# Shaping a minibinder against a bacterial dehydratase

The target was a 3-hydroxyacyl-[acyl-carrier-protein] dehydratase from a Gemmatimonadota bacterium: MLLVDRITEYEAGRRIVGIKNVTINEPFFQGHYPGHPVMPGVLVIEAMAQVGGLLLMDQIENCEDKVVYFMSLDNVKWRRPITPGDTIVFELELTKYRRQVCKMRGCAYVEGKLAAEADLMARIVDR

The starting binder had 65 residues: GFHFGLELSYDIVSKLAKLLAEFVAEQIKDSKKDYKELLRILEENKGNPNKIFKFLIKLYERFKQ

In silico complex, binder last:
């Protein structure tokens, strides 16, 4: 499921910014939590990874046979709840790329305040 | 570190390529030449999001020069 609405900044091989508007009717609010809608933290990280995945796409040489696979997370922090009416700004920076292994730092902001962060590791692998 | 198994599916990659295309279109909208090239990239590589992405990046980097 795509969790990104728009790309707002892009620097190939370095940095990308994307946004998601969070609305009350999103399917992930069902049961999470009655009377207190909060975006699941794992979905915040998944959206972050989708934005970051675009940074890896210029590294794909044989594109039909390749996929981006996020393998690990480090330094994951969920600092503030994200609720309906929020706009999340995702900022991803490539920190290392070698031998089809990529590391990125990701941040998610709401109203200019850091709501979530993670260090992500991904590979470009054959299907 | 934690293991985090997330594959970006072909459907998601296709949608992300569209978002990048929209970003690039906004950046180059006043260049008739570059906009024609953008449309060509999208039509000629329809159904191949990784190729669309590759050529979009090349166009955008050339535009920024």
């Amino acid at each position: 499921m795509l969790l990104v609405d728009r790309i707002t900044e892009y620097e190939a091989g370095r940095r990308i910014v994307g946004i998601k508007n969070v609305t009350i009717n999103e399917p992930f609010f069902q049961g999470h939590y009655p009377g207190h809608p909060v975006m699941p933290g794992v979905l915040v990280i998944e959206a972050m990874a989708q934005v970051g995945g675009l940074l890896l796409m210029d590294q794909i040489e044989n594109c039909e046979d390749k996929v981006v696979y996020f393998m690990s997370l480090d330094n994951v922090k969920w600092r503030r709840p994200i609720t309906p009416g929020d706009t999340i700004v995702f900022e991803l920076e490539l920190t290392k790329y070698r031998r089809q292994v990529c590391k990125m730092r990701g941040c998610a902001y709401v109203e200019g305040k850091l709501a979530a962060e993670a260090d992500l590791m991904a590979r470009i692998v054959d299907r | 570190g934690f293991h985090f198994g997330l594959e970006l599916s072909y459907d998601i990659v296709s949608k992300l390529a569209k978002l990048l295309a929209e970003f690039v279109a906004e950046q180059i909208k006043d260049s008739k030449k570059d906009y024609k090239e953008l449309l060509r990239i999208l039509e000629e590589n329809k159904g191949n999001p990784n190729k669309i992405f590759k050529f979009l990046i090349k166009l955008y980097e050339r535009f920024k020069q």

The binder's N-terminal loop and short strand paired with the target's strand around Phe70. Its first and third helices covered the target's N-terminal segment and the helix bearing Gln50, Leu54 and Met57, reaching the loop at Cys63. All structures and outcomes here were computed, and none was measured in a laboratory.

Each variant was built on the reference, meaning the best design up to that point, and compared with it. Residues belong to the binder unless identified as the target's.

## The two helices

The first variant had glutamate in place of Asp11 and tyrosine in place of Asn50. Predicted affinity was higher, and both mutations entered the reference. Position 11, in the first helix, made no lasting contact with either side chain. In the third helix, Tyr50 gave up asparagine's hydrogen bond to the backbone of target Cys63 but still lay against that residue. Its broader surface was the likelier source of the gain.

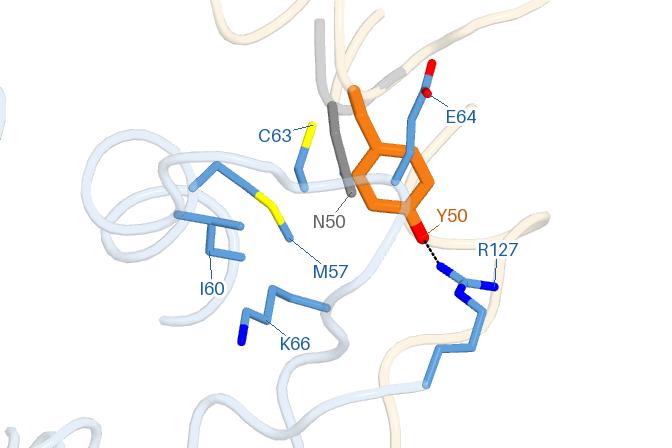
Tyrosine in place of Asn50 near target Met57, Cys63 and Glu64, with the old side chain gray, the new one orange and target residues blue. Here and below, any dashes link polar atoms that lie close in one sampled model; some don't hold up in repeat predictions, and the text doesn't count them.

Glutamine in place of Leu19, with glutamate in place of Tyr50, was predicted to impair binding severely. Leu19 had rested on target Val4 and Tyr50 on target Cys63. No reliable pose emerged, so the new contacts were unknown, but making both side chains more polar plausibly cost hydrophobic burial.

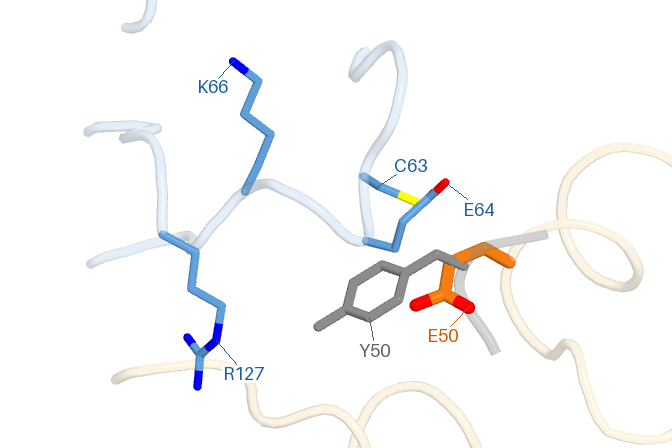
Glutamate in place of Tyr50, near target Cys63, Glu64 and Lys66.

With isoleucine in place of Val13 and valine in place of Ala17, the design was expected to be a stronger binder, and it became the reference. Ile13 kept the contact with target Met57, and Val17 reached that methionine where alanine had made no stable contact. The added bulk on successive turns of the first helix probably enclosed its flexible, nonpolar side chain more fully.

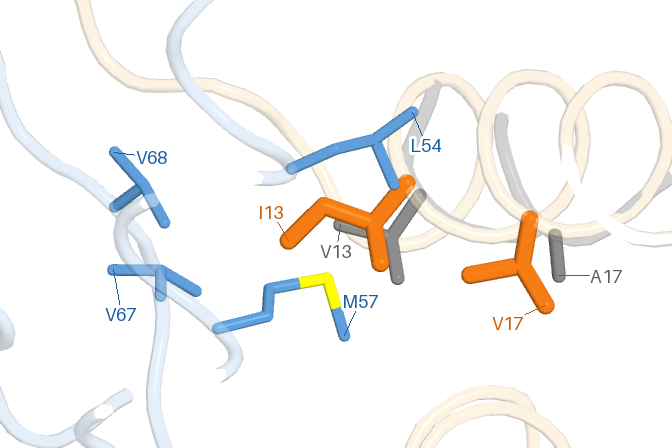
Isoleucine in place of Val13 and valine in place of Ala17, near target Leu54 and Met57.

Tyrosine in place of Leu19 and leucine in place of Phe53 were together predicted to be strongly deleterious. Tyr19 spread from target Val4 and Asp5 to Leu2, Arg6 and Ile7, and hydrogen-bonded to the Val4 backbone. However, Leu53 lost target Asp58, and Val17 slipped off target Met57. The extra contacts may have come at the expense of the fit along the target's helix.

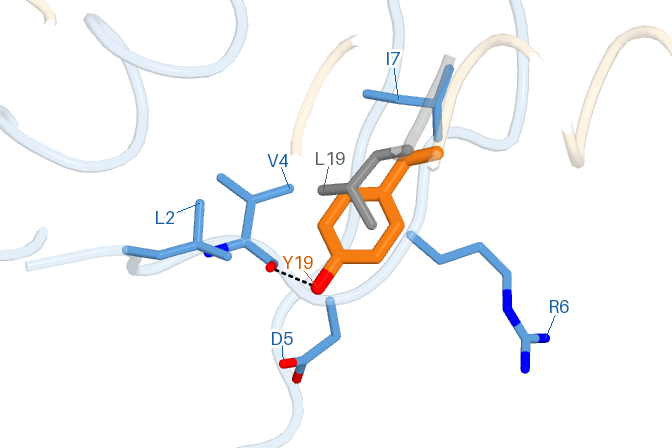
Tyrosine in place of Leu19, beside target Leu2 and Val4 through Ile7.

## The strand and the target's Cys63 loop

Predicted affinity was lower with tyrosine in place of Leu8 and isoleucine in place of Phe53. Leu8, just past the strand, had nestled against target Gln50, Val68 and Phe70, with a backbone hydrogen bond to Val68. Tyr8 only grazed target Glu46, and the N-terminal loop lost its backbone hydrogen bonds to the target. Ile53 kept only target Met57, so either mutation could have contributed.

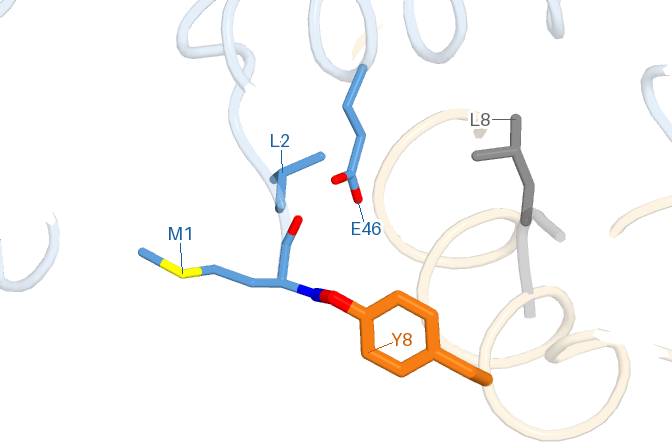
Tyrosine in place of Leu8, near target Met1, Leu2 and Glu46, with the old binder superposed on the new pose.

Restoring alanine in place of Val17 and asparagine in place of Tyr50 was expected to reduce affinity. In this reference, Tyr50 touched target Met57, Cys63 and Glu64 and hydrogen-bonded to the target's Lys66 backbone. Asn50 held only target Cys63, while Ala17 merely brushed target Leu54. Both positions had let go of target Met57, suggesting that covering it mattered.

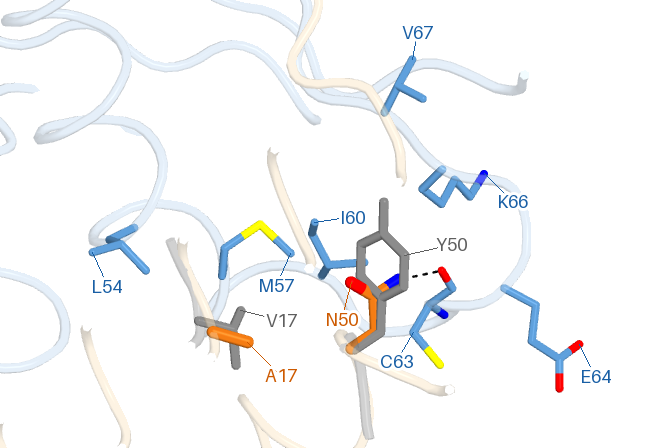
Asparagine in place of Tyr50 and alanine in place of Val17, near target Leu54, Met57 and Cys63.

Proline in place of Leu6, combined with asparagine in place of Tyr50, was predicted to be deleterious. Leu6 had leaned on target Glu46 and paired with the backbone of target Phe70. Proline, which lacks the amide hydrogen used in strand pairing, did neither. Asn50 hydrogen-bonded to the target backbone at Cys63 and Glu64 but again left Met57.

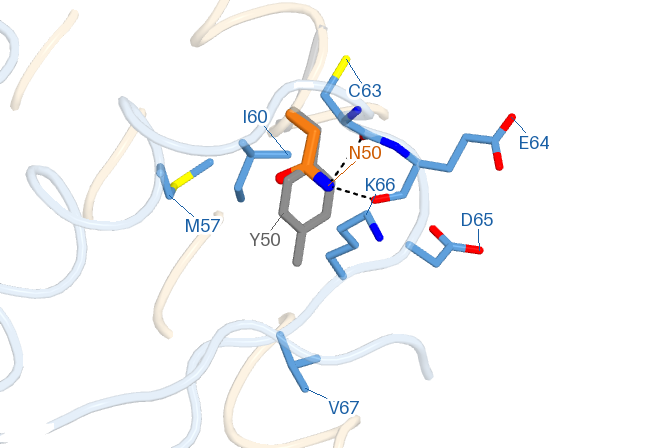
Asparagine in place of Tyr50, near target Met57, Cys63 and Glu64.

The next variant carried alanine in place of Glu7, phenylalanine in place of Leu8, alanine in place of Val17 and glutamine in place of Asn48. It was expected to be a much weaker binder. Ala7 lost target Val67 and Tyr69. Phe8 still lay against target Val68 and Phe70, but its backbone hydrogen bond disappeared, as did those of the N-terminal loop. Ala17 and Gln48 made no lasting contacts. The strand pairing seemed to have loosened, though no single mutation could be blamed.

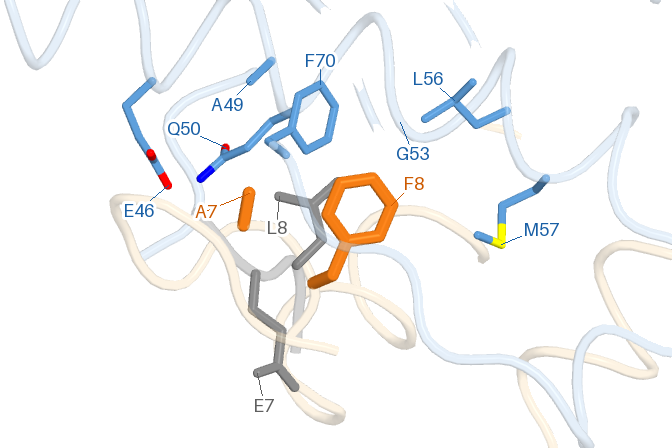
Phenylalanine in place of Leu8 and alanine in place of Glu7, near target Glu46, Gln50, Gly53 and Phe70.

## The N-terminal segment and first helix

Leucine in place of Phe2, with tyrosine in place of Phe23, was predicted to be neutral, and neither was kept. Position 2 lost its packing against target Leu73 and Val76 but retained the backbone hydrogen bond to Leu73. Tyr23 covered target Ile7 through Tyr10 just as phenylalanine had, so the added hydroxyl appeared to be tolerated.

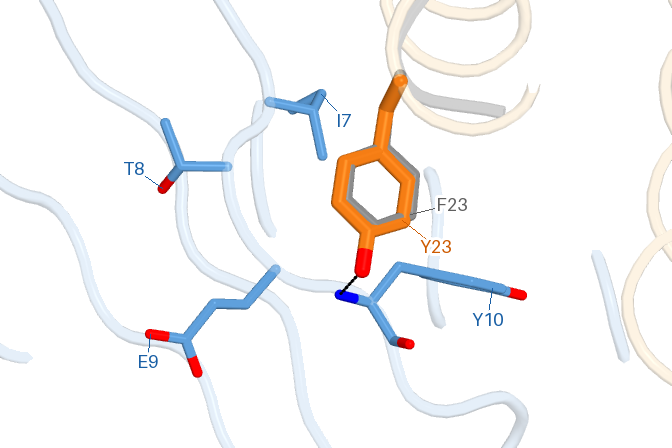
Tyrosine in place of Phe23, beside target Ile7, Thr8, Glu9 and Tyr10.

Predicted affinity was far lower with asparagine in place of Leu8 and alanine in place of Val17. Neither new residue held a stable contact, the pose shifted, and the N-terminal loop lost its backbone pairing. A small polar amide was probably a poor substitute for leucine against target Val68 and Phe70, compounding the loss at target Met57.

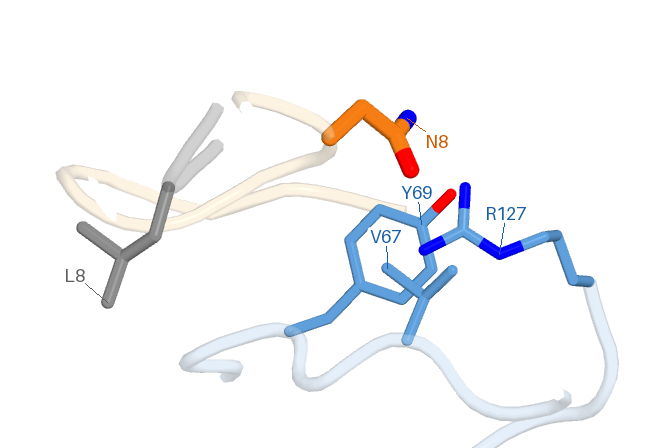
Asparagine in place of Leu8, near target Val67 and Tyr69, with the old binder superposed on the new pose.

Another variant combined leucine in place of Ile13, arginine in place of Leu20, methionine in place of Phe23 and phenylalanine in place of Asn48. The set was predicted to impair binding greatly, and no dependable pose was found. Ile13 had touched target Met57, Leu20 and Phe23 had shared target Tyr10, and Asn48 had only skimmed target Glu64. Placing a charge in the nonpolar helix face at position 20 was a plausible cause, though an unproven one.

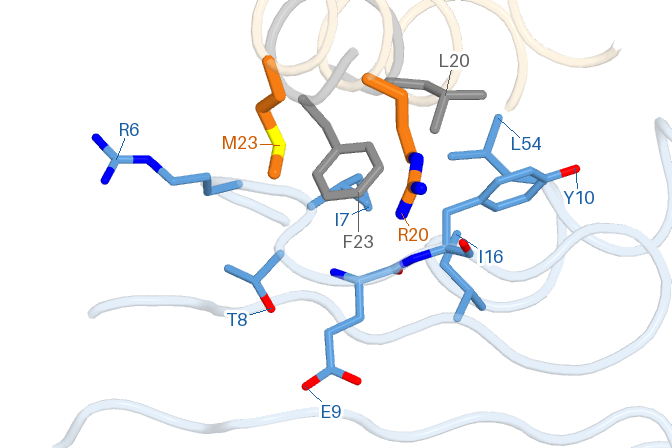
Methionine in place of Phe23 and arginine in place of Leu20, near target Ile7, Tyr10 and Leu54, with the variant superposed on the earlier pose.

## Around the target's Glu46 and Phe70

Histidine in place of Leu6, threonine in place of Ile12, methionine in place of Phe53 and valine in place of Ile57 were jointly predicted to be beneficial. All four entered the reference. His6 preserved the strand pairing and added a hydrogen bond to target Glu46, giving that carboxylate a polar partner. Thr12 kept target Gln50 but released Met1 and Leu2. In the third helix, flexible Met53 retained target Leu54, Met57 and Asp58, while Val57 added target Asp58 to its Tyr10 contact. The gain could not be divided among them.

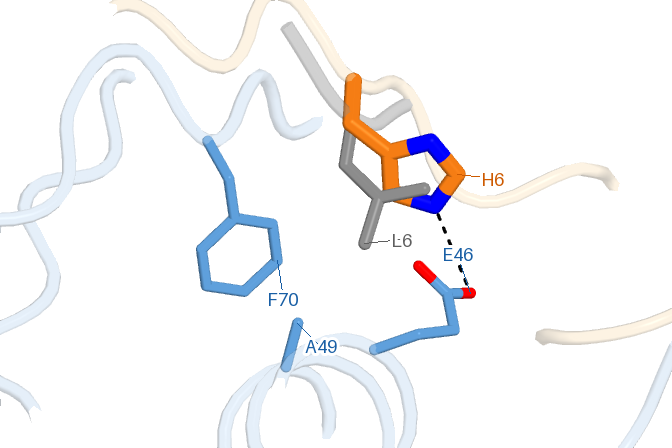
Histidine in place of Leu6, near target Glu46, Ala49 and Phe70.

Glutamine in place of Phe2, arginine in place of His6, asparagine in place of Leu16 and methionine in place of Val57 were expected to reduce affinity sharply. Arg6 formed a salt bridge with target Glu46, and Gln2 kept its backbone hydrogen bond. However, Asn16 lost target Leu2 and Val4 while hydrogen-bonding to the target's Gln50 backbone, and the binder's new Met57 lost target Tyr10. The polar gains apparently did not repay the lost hydrophobic packing.

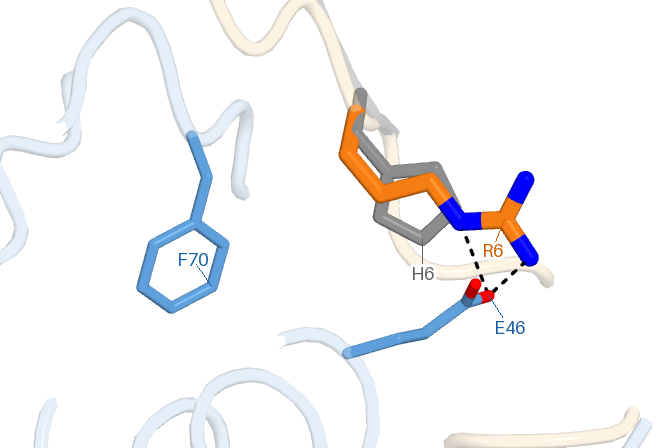
Arginine in place of His6, near target Glu46 and Phe70.

With leucine in place of Phe4 and proline in place of Leu20, predicted affinity was much lower. Leu4 kept its backbone pairing and target Leu73 but no longer reached target Phe70 or Ser72. Pro20 lost target Tyr10, and its helix neighbours withdrew from target Leu2 and Val4, consistent with proline distorting the helix.

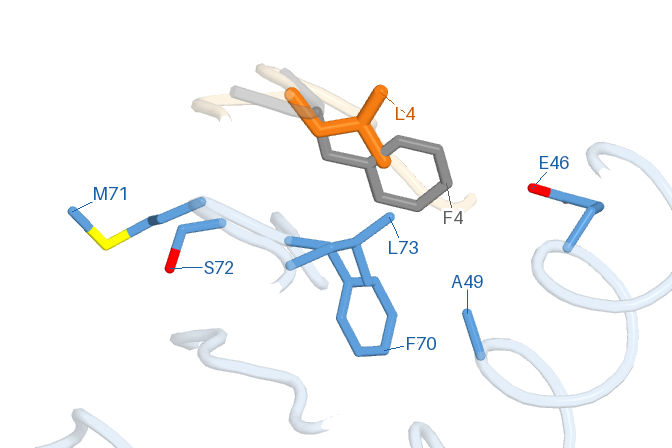
Leucine in place of Phe4, near target Phe70, Ser72 and Leu73.

## Contacts across the site

Tyrosine in place of Glu7, with tryptophan in place of Leu20, gave a design expected to be a weaker binder. Position 7 moved from target Val67 to Tyr69, and Trp20 added target Ile7 to leucine's contacts with Tyr10 and Leu54. These contacts did not explain the decline.

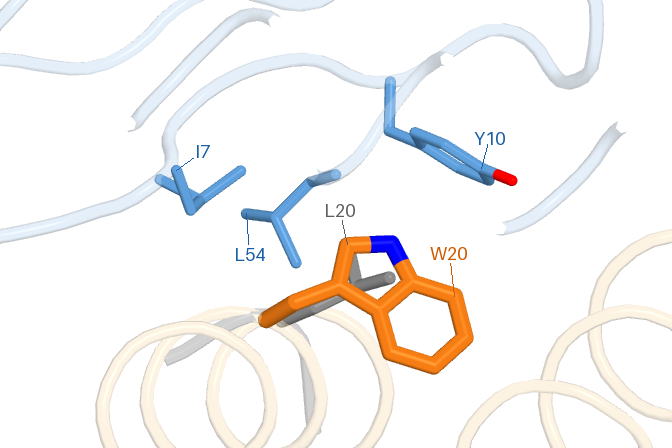
Tryptophan in place of Leu20, near target Ile7, Tyr10 and Leu54.

Phenylalanine in place of Leu8 and isoleucine in place of Thr12 left predicted affinity about the same, so the reference stood. Phe8 kept target Gln50 and Phe70 and added Ala49, while Ile12 exchanged target Gln50 for Met1 and Leu2. A ring could therefore fit at position 8, suggesting that Phe8 alone did not explain the earlier loosening of the strand.

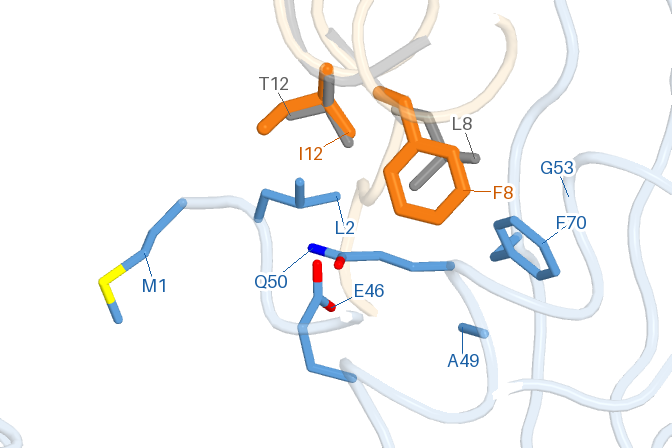
Phenylalanine in place of Leu8 and isoleucine in place of Thr12, near target Met1, Leu2, Gln50 and Phe70.

Introducing phenylalanine in place of both His6 and Tyr50 was predicted to be neutral and was not carried forward. Phe6 traded the hydrogen bond to target Glu46 for packing on target Ala49 and Phe70, with its backbone pairing intact. Phe50 kept target Met57 and Cys63 and added Ile60 and Lys66, which implied that the ring mattered more than the hydroxyl.

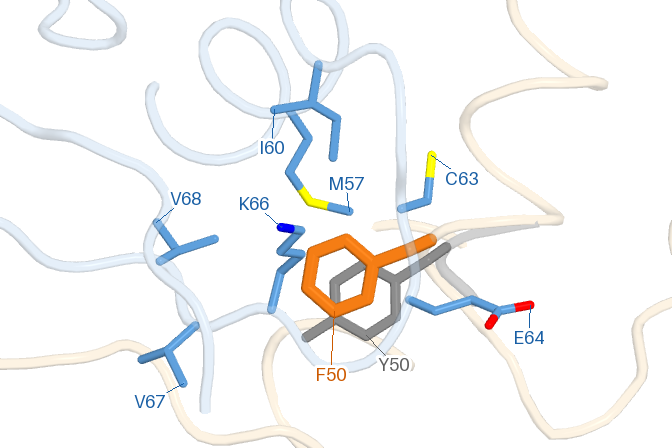
Phenylalanine in place of Tyr50, near target Met57, Ile60, Cys63 and Lys66.

Isoleucine in place of each of Thr12, Tyr50 and Val57, with glutamine in place of Lys15, was predicted to impair binding. Ile12 gained target Met1 and Leu2, and positions 15 and 57 kept their partners. Ile50 touched target Cys63 but fell short of target Met57, making the loss of the ring the likeliest explanation.

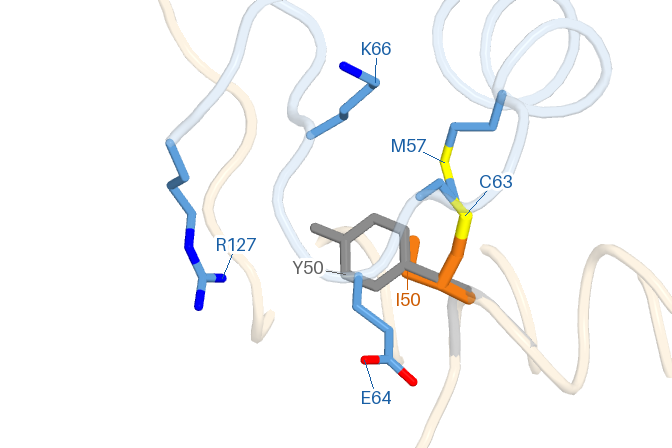
Isoleucine in place of Tyr50, near target Met57, Cys63 and Glu64.

## The whole interface

The best design was the reference that introduced His6, Thr12, Met53 and Val57 while retaining Glu11, Ile13, Val17 and Tyr50. Its predicted affinity was far higher than that of the starting binder.

Its sequence was: GFHFGHELSYETISKLVKLLAEFVAEQIKDSKKDYKELLRILEENKGNPYKIMKFLVKLYERFKQ

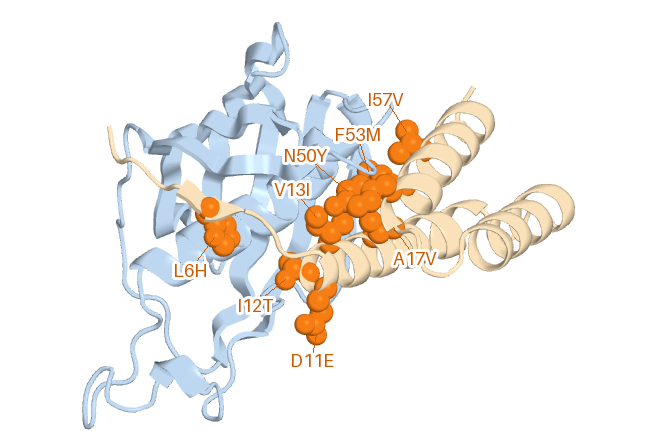
The final complex, with the target pale blue, the binder pale orange and side chains that differ from the start as orange spheres.

Because mutations always came in groups, the preferences at individual positions were inferences. The predictions favored unbroken backbone pairing with target Phe70 through Asp74, supported by Phe4 and by leucine or phenylalanine at position 8. Position 6 accepted histidine facing target Glu46, or phenylalanine against target Phe70.

They also favored surrounding target Met57 with Ile13, Val17, an aromatic ring at position 50, and methionine or phenylalanine at position 53. Leucines at positions 16, 19 and 20 suited the patch formed by target Leu2, Val4, Tyr10 and Leu54, with a ring at position 23 and valine or isoleucine at position 57 flanking target Tyr10.

The predictions argued against proline in the strand or first helix, polar replacements for the interface leucines at positions 8, 16, 19 and 20, and bulky rings at positions 19 and 20. An added hydrogen bond or salt bridge was not favored when it came with lost hydrophobic packing.